The target is an archaeal MobA-like NTP transferase domain-containing protein, possibly just one domain of it. The site centres on a beta strand and the helices and loops around it, and the binder is a 123-residue nanobody.

Target sequence: MVGLVVLAGGQSRRMGQDKARMAGGIRRILTEAKAAGLTPRVVLAGPQPRGEEFEREGWTADADVVLNDPAHATCLHDVLVHVFNGDLPSVVLTPCDAVSIDREGFAELAAMPEGVPLDSSGRRQVLFSHIPEGWVAVPDAERRVEALFDELEDRPLESAADHLATANTPEELDAVRSRQQRGIERDGS

Starting nanobody: QLQLVETGGGLVKPGGSLRLSCVVSGFTVGDYPMAWVRQAPGKELEWVSTIVERLGLKYYEDSVRGRFTISTDNAKNTLYLQMSSLKPEDTAVYYCARQGGKIVYDLADLDPWGQGTQVTVSS

Predicted structure:
Amino acid sequence: MVGLVVLAGGQSRRMGQDKARMAGGIRRILTEAKAAGLTPRVVLAGPQPRGEEFEREGWTADADVVLNDPAHATCLHDVLVHVFNGDLPSVVLTPCDAVSIDREGFAELAAMPEGVPLDSSGRRQVLFSHIPEGWVAVPDAERRVEALFDELEDRPLESAADHLATANTPEELDAVRSRQQRGIERDGS
Amino acid sequence: QLQLVETGGGLVKPGGSLRLSCVVSGFTVGDYPMAWVRQAPGKELEWVSTIVERLGLKYYEDSVRGRFTISTDNAKNTLYLQMSSLKPEDTAVYYCARQGGKIVYDLADLDPWGQGTQVTVSS
Repeated sequence: MVGLVVLAGGQSRRMGQDKARMAGGIRRILTEAKAAGLTPRVVLAGPQPRGEEFEREGWTADADVVLNDPAHATCLHDVLVHVFNGDLPSVVLTPCDAVSIDREGFAELAAMPEGVPLDSSGRRQVLFSHIPEGWVAVPDAERRVEALFDELEDRPLESAADHLATANTPEELDAVRSRQQRGIERDGS
Repeated sequence: QLQLVETGGGLVKPGGSLRLSCVVSGFTVGDYPMAWVRQAPGKELEWVSTIVERLGLKYYEDSVRGRFTISTDNAKNTLYLQMSSLKPEDTAVYYCARQGGKIVYDLADLDPWGQGTQVTVSS
């Protein structure tokens, strides 16, 4: 049994839109992960009262648990260290701006060996990792998010490798959707 | 009538251990998220730990992580907090409470509450 952790906190307001509410938002992500059989489904909502706002507005209907940031957390690194303390089951991570991933992609991530997936360009996508049961995120002195995942192995993906696209603006979202709608592979990456 | 009764508090030296118990009646402890909350003298309430037994999830405030363990026993309808490596800053009244919704850390969404048990860590 592999769960889901959605990373829905942070500074999306600099774009003038909340990434967690864009393109179906975390509601779409949670629905797709549920259809893939990922359980439990957990949302890391960001600072209070953001979790309460999501629940009231219906974004977390398919979530089992919603977590606001701990009071001391100042960045995603701090949140991940707090959450991954040895007490969670195996989970797939996903950022809230993951506009392309679907239930087949989540199923592939959950079925792959635990580790960090590589996208179609061969790049490590740490925020889509399949996390071992009981994982402890060891703090990084410079609080770099990527460093938390250094001990996890790289894992190639098959069809899901093309679905790890993220979008931070409506223009980026449109570009991602146009590319995927036409089925064009852009350079084997 | 919903009732939560905490026991197991007391005076302990730094580095010591205590186990708090919360006996629940009126509902099944494993069916709801359950929390421990504490209040040090003159301070605001502070969330300590939550368990969502149905989902196998446990969460801890960072200052107690690695020292405290939350658990349930459905046969006794009891919530526990095992505390070890106790420090003077752990001195507080400890409450158990039921979480009413999905939001962990929301002290306003806790109902019902127990009456509390005093833990004092002093040399």

On the target, the strand presents hydrophobic V65, V66 and L67, with acidic E52, E55 and D64 nearby, along with P40, H72 and H82. The nanobody's CDR3 pairs with this strand through backbone hydrogen bonds, while CDR2 and adjacent framework residues cover the neighbouring surface. Numbering is sequential along each chain, with no antibody scheme applied.

Nothing here comes from experiment: the structures and the binding effects are all computed predictions. Each mutant is compared with the parent sequence, meaning the best design up to that point.

## Mutant 1: P33F

The predicted affinity with P33F exceeds that of the parent sequence. Proline at this CDR1 position makes no lasting contact with the target, whereas phenylalanine reaches target V65. A few CDR3 contacts also shift, but covering a hydrophobic side chain on the strand is the likeliest source of the gain. P33F is carried forward.

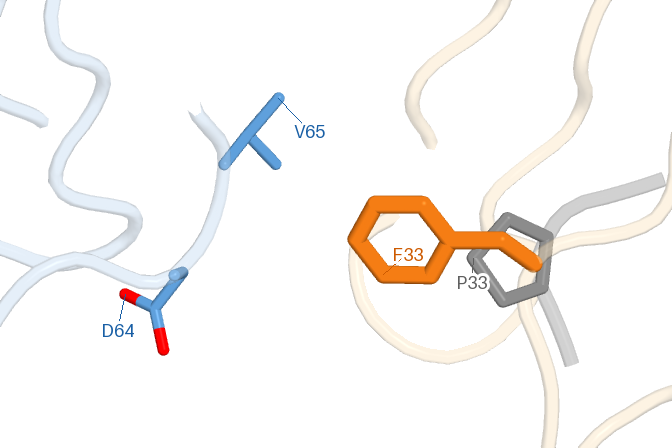
P33F beside target D64 and V65, with the old side chain in gray, the new one in orange and target residues in blue. Throughout, dashed lines are the polar contacts of just the one model drawn; the text counts only contacts that most of the models share.

## Mutant 2: K58R

K58R seems to matter little for predicted binding. Lysine and arginine at this CDR2 position both merely graze target D87. A few contacts disappear elsewhere, including a salt bridge from binder R65 to target D87, at no evident cost. The parent sequence keeps K58.

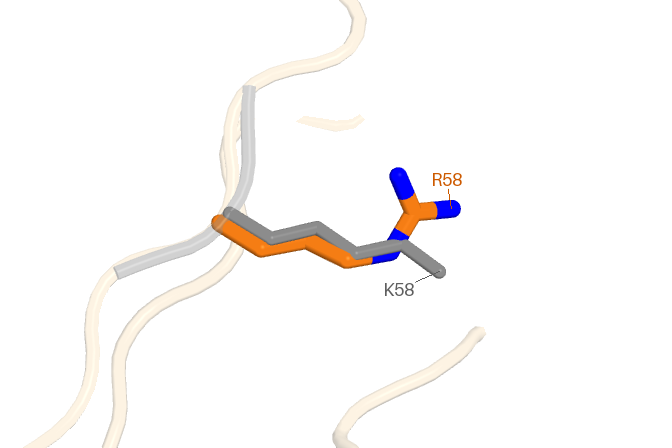
K58R, with no target residue near enough to be drawn.

## Mutant 3: K102W

In this binder, K102W is predicted to reduce binding sharply. The CDR3 lysine forms a salt bridge with target E55, hydrogen bonds to the backbone of target T60 and A63, and pairs its own backbone with target V66. The tryptophan mutant cannot be placed reliably on the target. Presumably a bulky ring cannot replace a slender, charged side chain in this polar niche, and K102 stays.

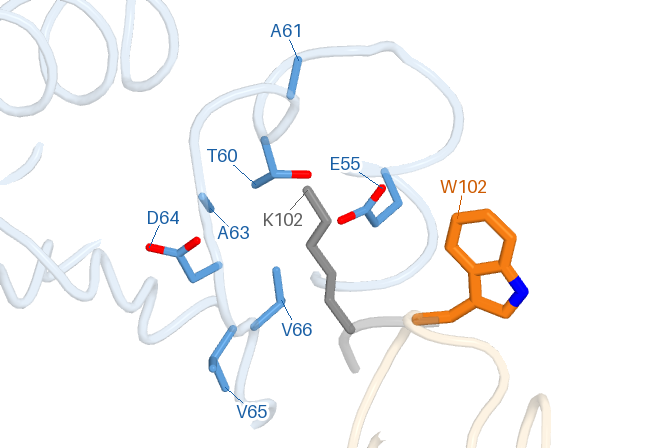
K102W laid onto the parent's pose, among target E55, T60, A61 and A63 through V66.

## Mutant 4: I103T+D106N

For the I103T+D106N mutant, we'd expect stronger binding than the parent's. In CDR3, I103 only rests against target E52, E55 and V66. Threonine keeps similar packing and adds hydrogen bonds to target E55 and the backbone of target G51. Meanwhile, D106 holds a negative charge near target E52, and neutral asparagine lies against that residue without the repulsion.

Either mutation could explain the gain, which comes despite the loss of binder K102's salt bridge. Both are carried forward.

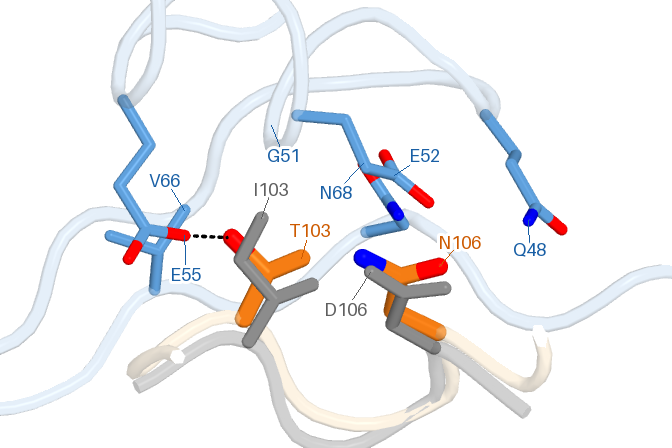
I103T+D106N with target Q48, G51, E52, E55, V66 and N68.

## Mutant 5: Y59L

Modelling suggests that the binder roughly retains its affinity upon Y59L. The CDR2 tyrosine lies against target V65 and L67, while leucine only brushes target L67 and L88. Its hydrophobic character may be enough to offset the looser fit. The parent keeps Y59.

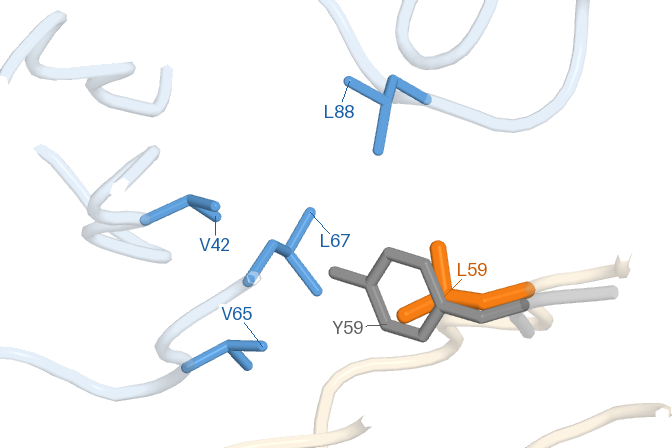
Y59L near target V42, V65, L67 and L88.

## Mutant 6: V104F+Y105L

The computed affinity of V104F+Y105L trails the parent's by a wide margin. In CDR3, F104 preserves the backbone pairing with target V66 and adds contact with target V65. L105 gives up tyrosine's packing against target N68 and D69 and its hydrogen bond to target H82. Binder D62 also loses its hold on target H72.

The larger ring at 104 may shift how the nanobody sits, but this pair cannot apportion the blame. Neither mutation is kept.

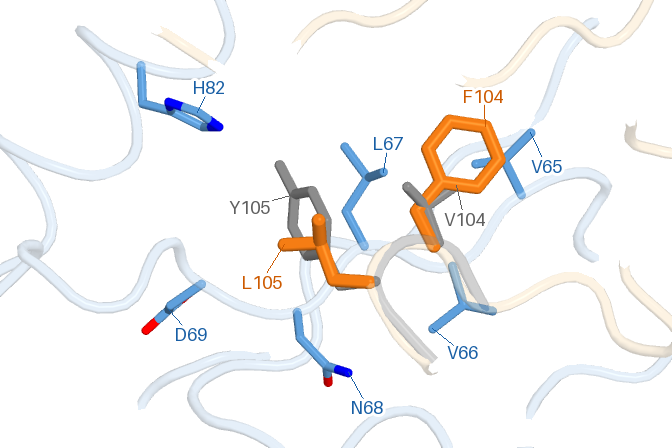
V104F+Y105L with target V65 through D69 and H82.

## Mutant 7: Y59H

Y59H seems to hurt binding in the model. Histidine still touches target L67 and gains a hydrogen bond to target H82, but it loses target V65. The new polar contact apparently does not repay putting a more polar ring on this hydrophobic patch, so Y59 stays.

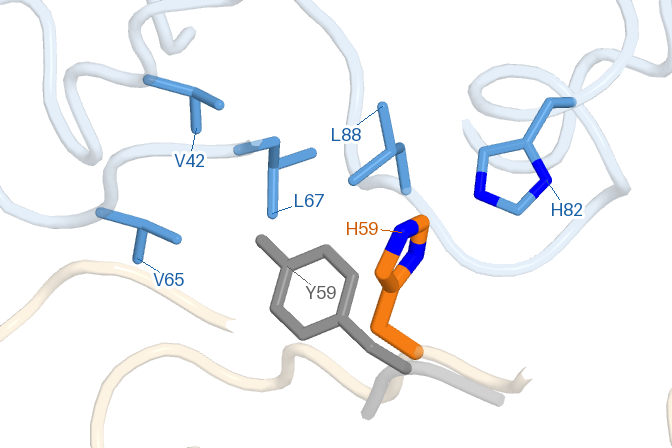
Y59H near target V42, V65, L67, H82 and L88.

## Mutant 8: L55D+L57I

In this binder, L55D+L57I reduces predicted binding. L55 in CDR2 sits against target P40 and D64, so aspartate there brings two negative charges together. I57 keeps leucine's contact with target P40 and extends to target L88 and P89. Repulsion at 55 is the more plausible cause, although neither mutation is tested alone. Both are dropped.

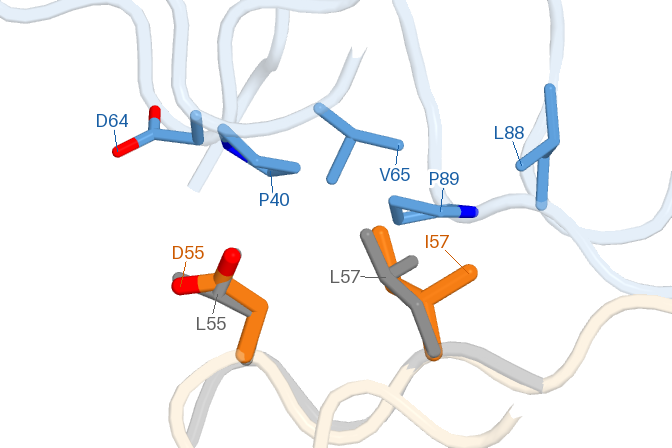
L55D+L57I with target P40, D64, V65, L88 and P89.

## Mutant 9: T103L

For T103L, we'd expect weaker binding than the parent's. Leucine touches target G51, E52 and V66 just as threonine does, but the hydrogen bonds to G51 and E55 are gone. Binder K102 recovers its salt bridge, while binder D62 loses target H72. This suggests that a small hydroxyl-bearing side chain suits the spot better than hydrophobic bulk. T103 stays.

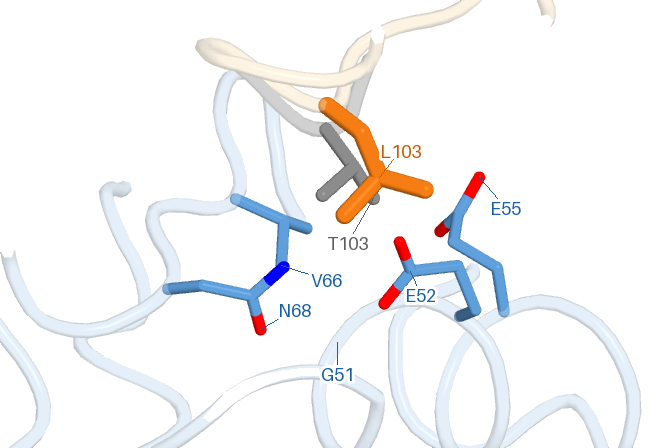
T103L with target G51, E52, E55, V66 and N68.

## Mutant 10: G101A

Modelling suggests that the binder loses a great deal of affinity upon G101A. Both residues at this CDR3 position scarcely reach target E55, and the contacts do not explain the drop. Glycine may permit a backbone shape or tight fit that the loop needs, and it is retained.

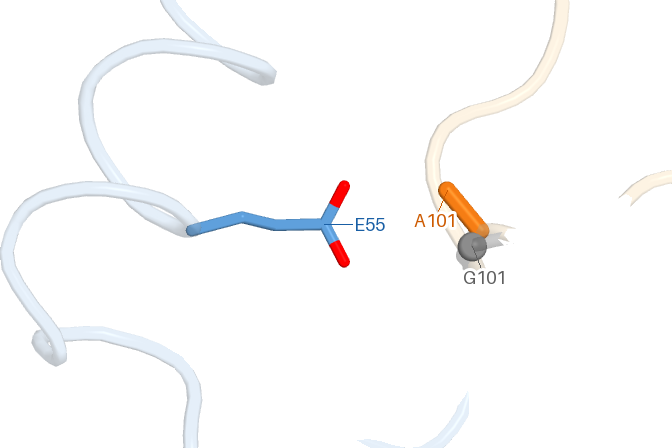
G101A beside target E55.

## Mutant 11: G101P+Y105R

The predicted affinity of G101P+Y105R falls far below the parent's. No dependable bound structure emerges, so there are no new contacts to compare. Given the alanine result, rigid proline at 101 is a reasonable suspect, though arginine at 105 may contribute. The parent sequence is unchanged.

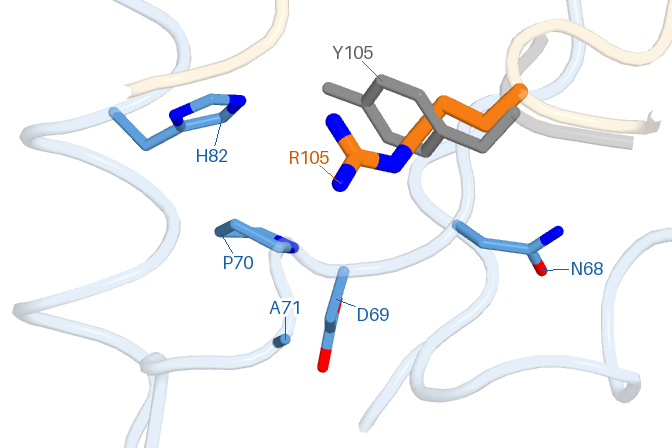
The Y105R mutation of this pair, with target N68, D69, P70, A71 and H82.

## Mutant 12: Y59N

Y59N seems to hurt predicted binding badly. Asparagine only skims target L67 and H82, giving up tyrosine's packing on target V65 and L67. With leucine tolerated and histidine weaker, the pattern points to a need for hydrophobic surface here. Y59 stays.

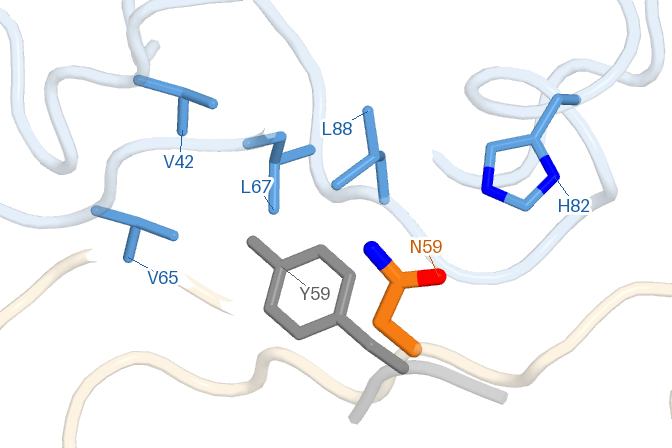
Y59N near target V42, V65, L67, H82 and L88.

## Mutant 13: V104I

In this binder, V104I leaves computed binding essentially unaltered. Isoleucine keeps the backbone hydrogen bond to target V66 and the contact with target L67, and also reaches target V65. That addition may be worth little because binder F33 and Y59 already cover it. The parent keeps V104.

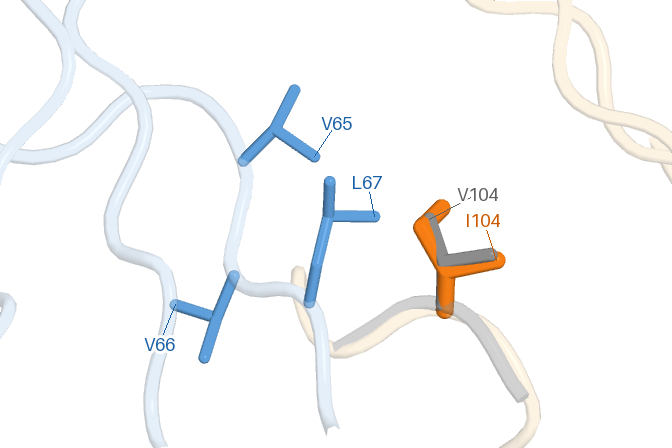
V104I along target V65, V66 and L67.

## Mutant 14: Y105G

For Y105G, we'd expect binding to be stronger than the parent's. Tyrosine's contacts with target N68, D69 and H82 vanish, and glycine only grazes target Q48. The one contact gained elsewhere, binder K102 against target A63, also appears in mutants that do not improve, so the contacts leave this result unexplained. Glycine may relieve crowding or strain in CDR3. Y105G is carried forward.

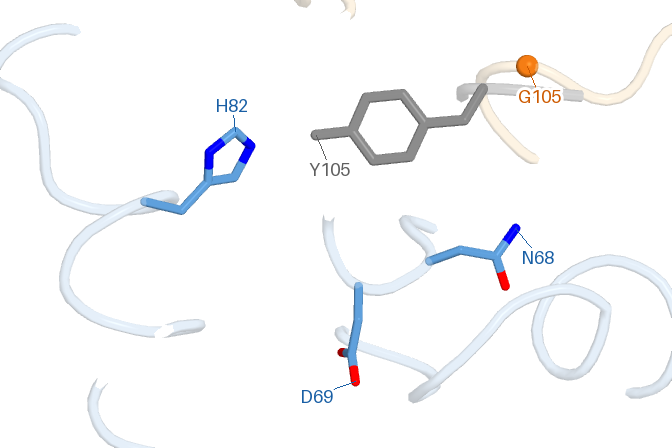
Y105G with target N68, D69 and H82.

## Mutant 15: G105L

Modelling suggests that the binder loses affinity upon G105L. Compared with glycine, leucine adds packing against target N68 and a hydrogen bond from its backbone to target Q48. As with tyrosine, extra contacts seem to matter less than the room or flexibility glycine provides. G105 stays.

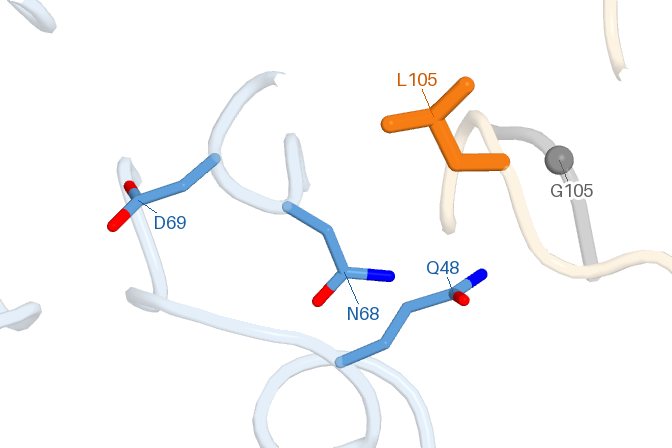
G105L with target Q48, N68 and D69.

## The resulting design

The best design is P33F+I103T+Y105G+D106N. It is predicted to bind far better than the starting nanobody, and its interface is modelled with confidence.

Final sequence: QLQLVETGGGLVKPGGSLRLSCVVSGFTVGDYFMAWVRQAPGKELEWVSTIVERLGLKYYEDSVRGRFTISTDNAKNTLYLQMSSLKPEDTAVYYCARQGGKTVGNLADLDPWGQGTQVTVSS

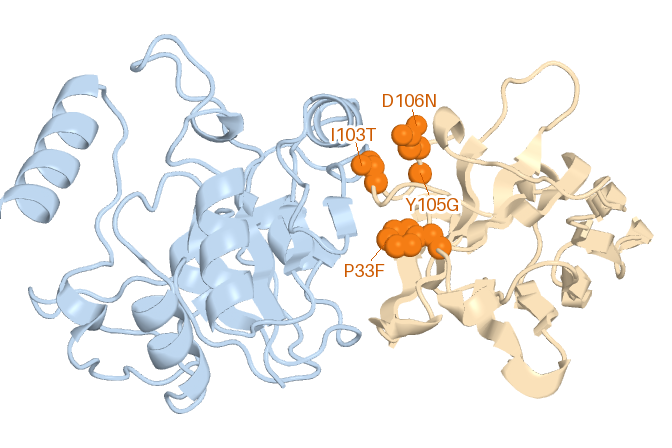
The whole final complex, with the target in pale blue, the binder in pale orange and the side chains that differ from the start as orange spheres.

The predictions favor a binder whose CDR3 pairs with target V66 through the backbone of positions 102 and 104. They prefer lysine at 102 to reach the target's loop backbone, threonine at 103 to hydrogen bond with the helix, and valine or isoleucine at 104. Glycine is the best residue tried at both flanking positions, 101 and 105, despite hardly touching the target.

Around that core, they favor hydrophobic cover for target V65 and L67, with phenylalanine at binder position 33 and tyrosine at 59, where leucine is tolerated. Binder L55 and L57 cover target P40, and framework D62 hydrogen bonds to target H72 and H82, though it is never varied.

The changes to avoid in the binder are tryptophan at 102, leucine at 103, smaller polar residues at 59, and replacement of either flanking glycine. Acidic residues at binder positions 55 and 106, facing target D64 and E52, also look unfavorable, although that evidence comes only from paired mutations.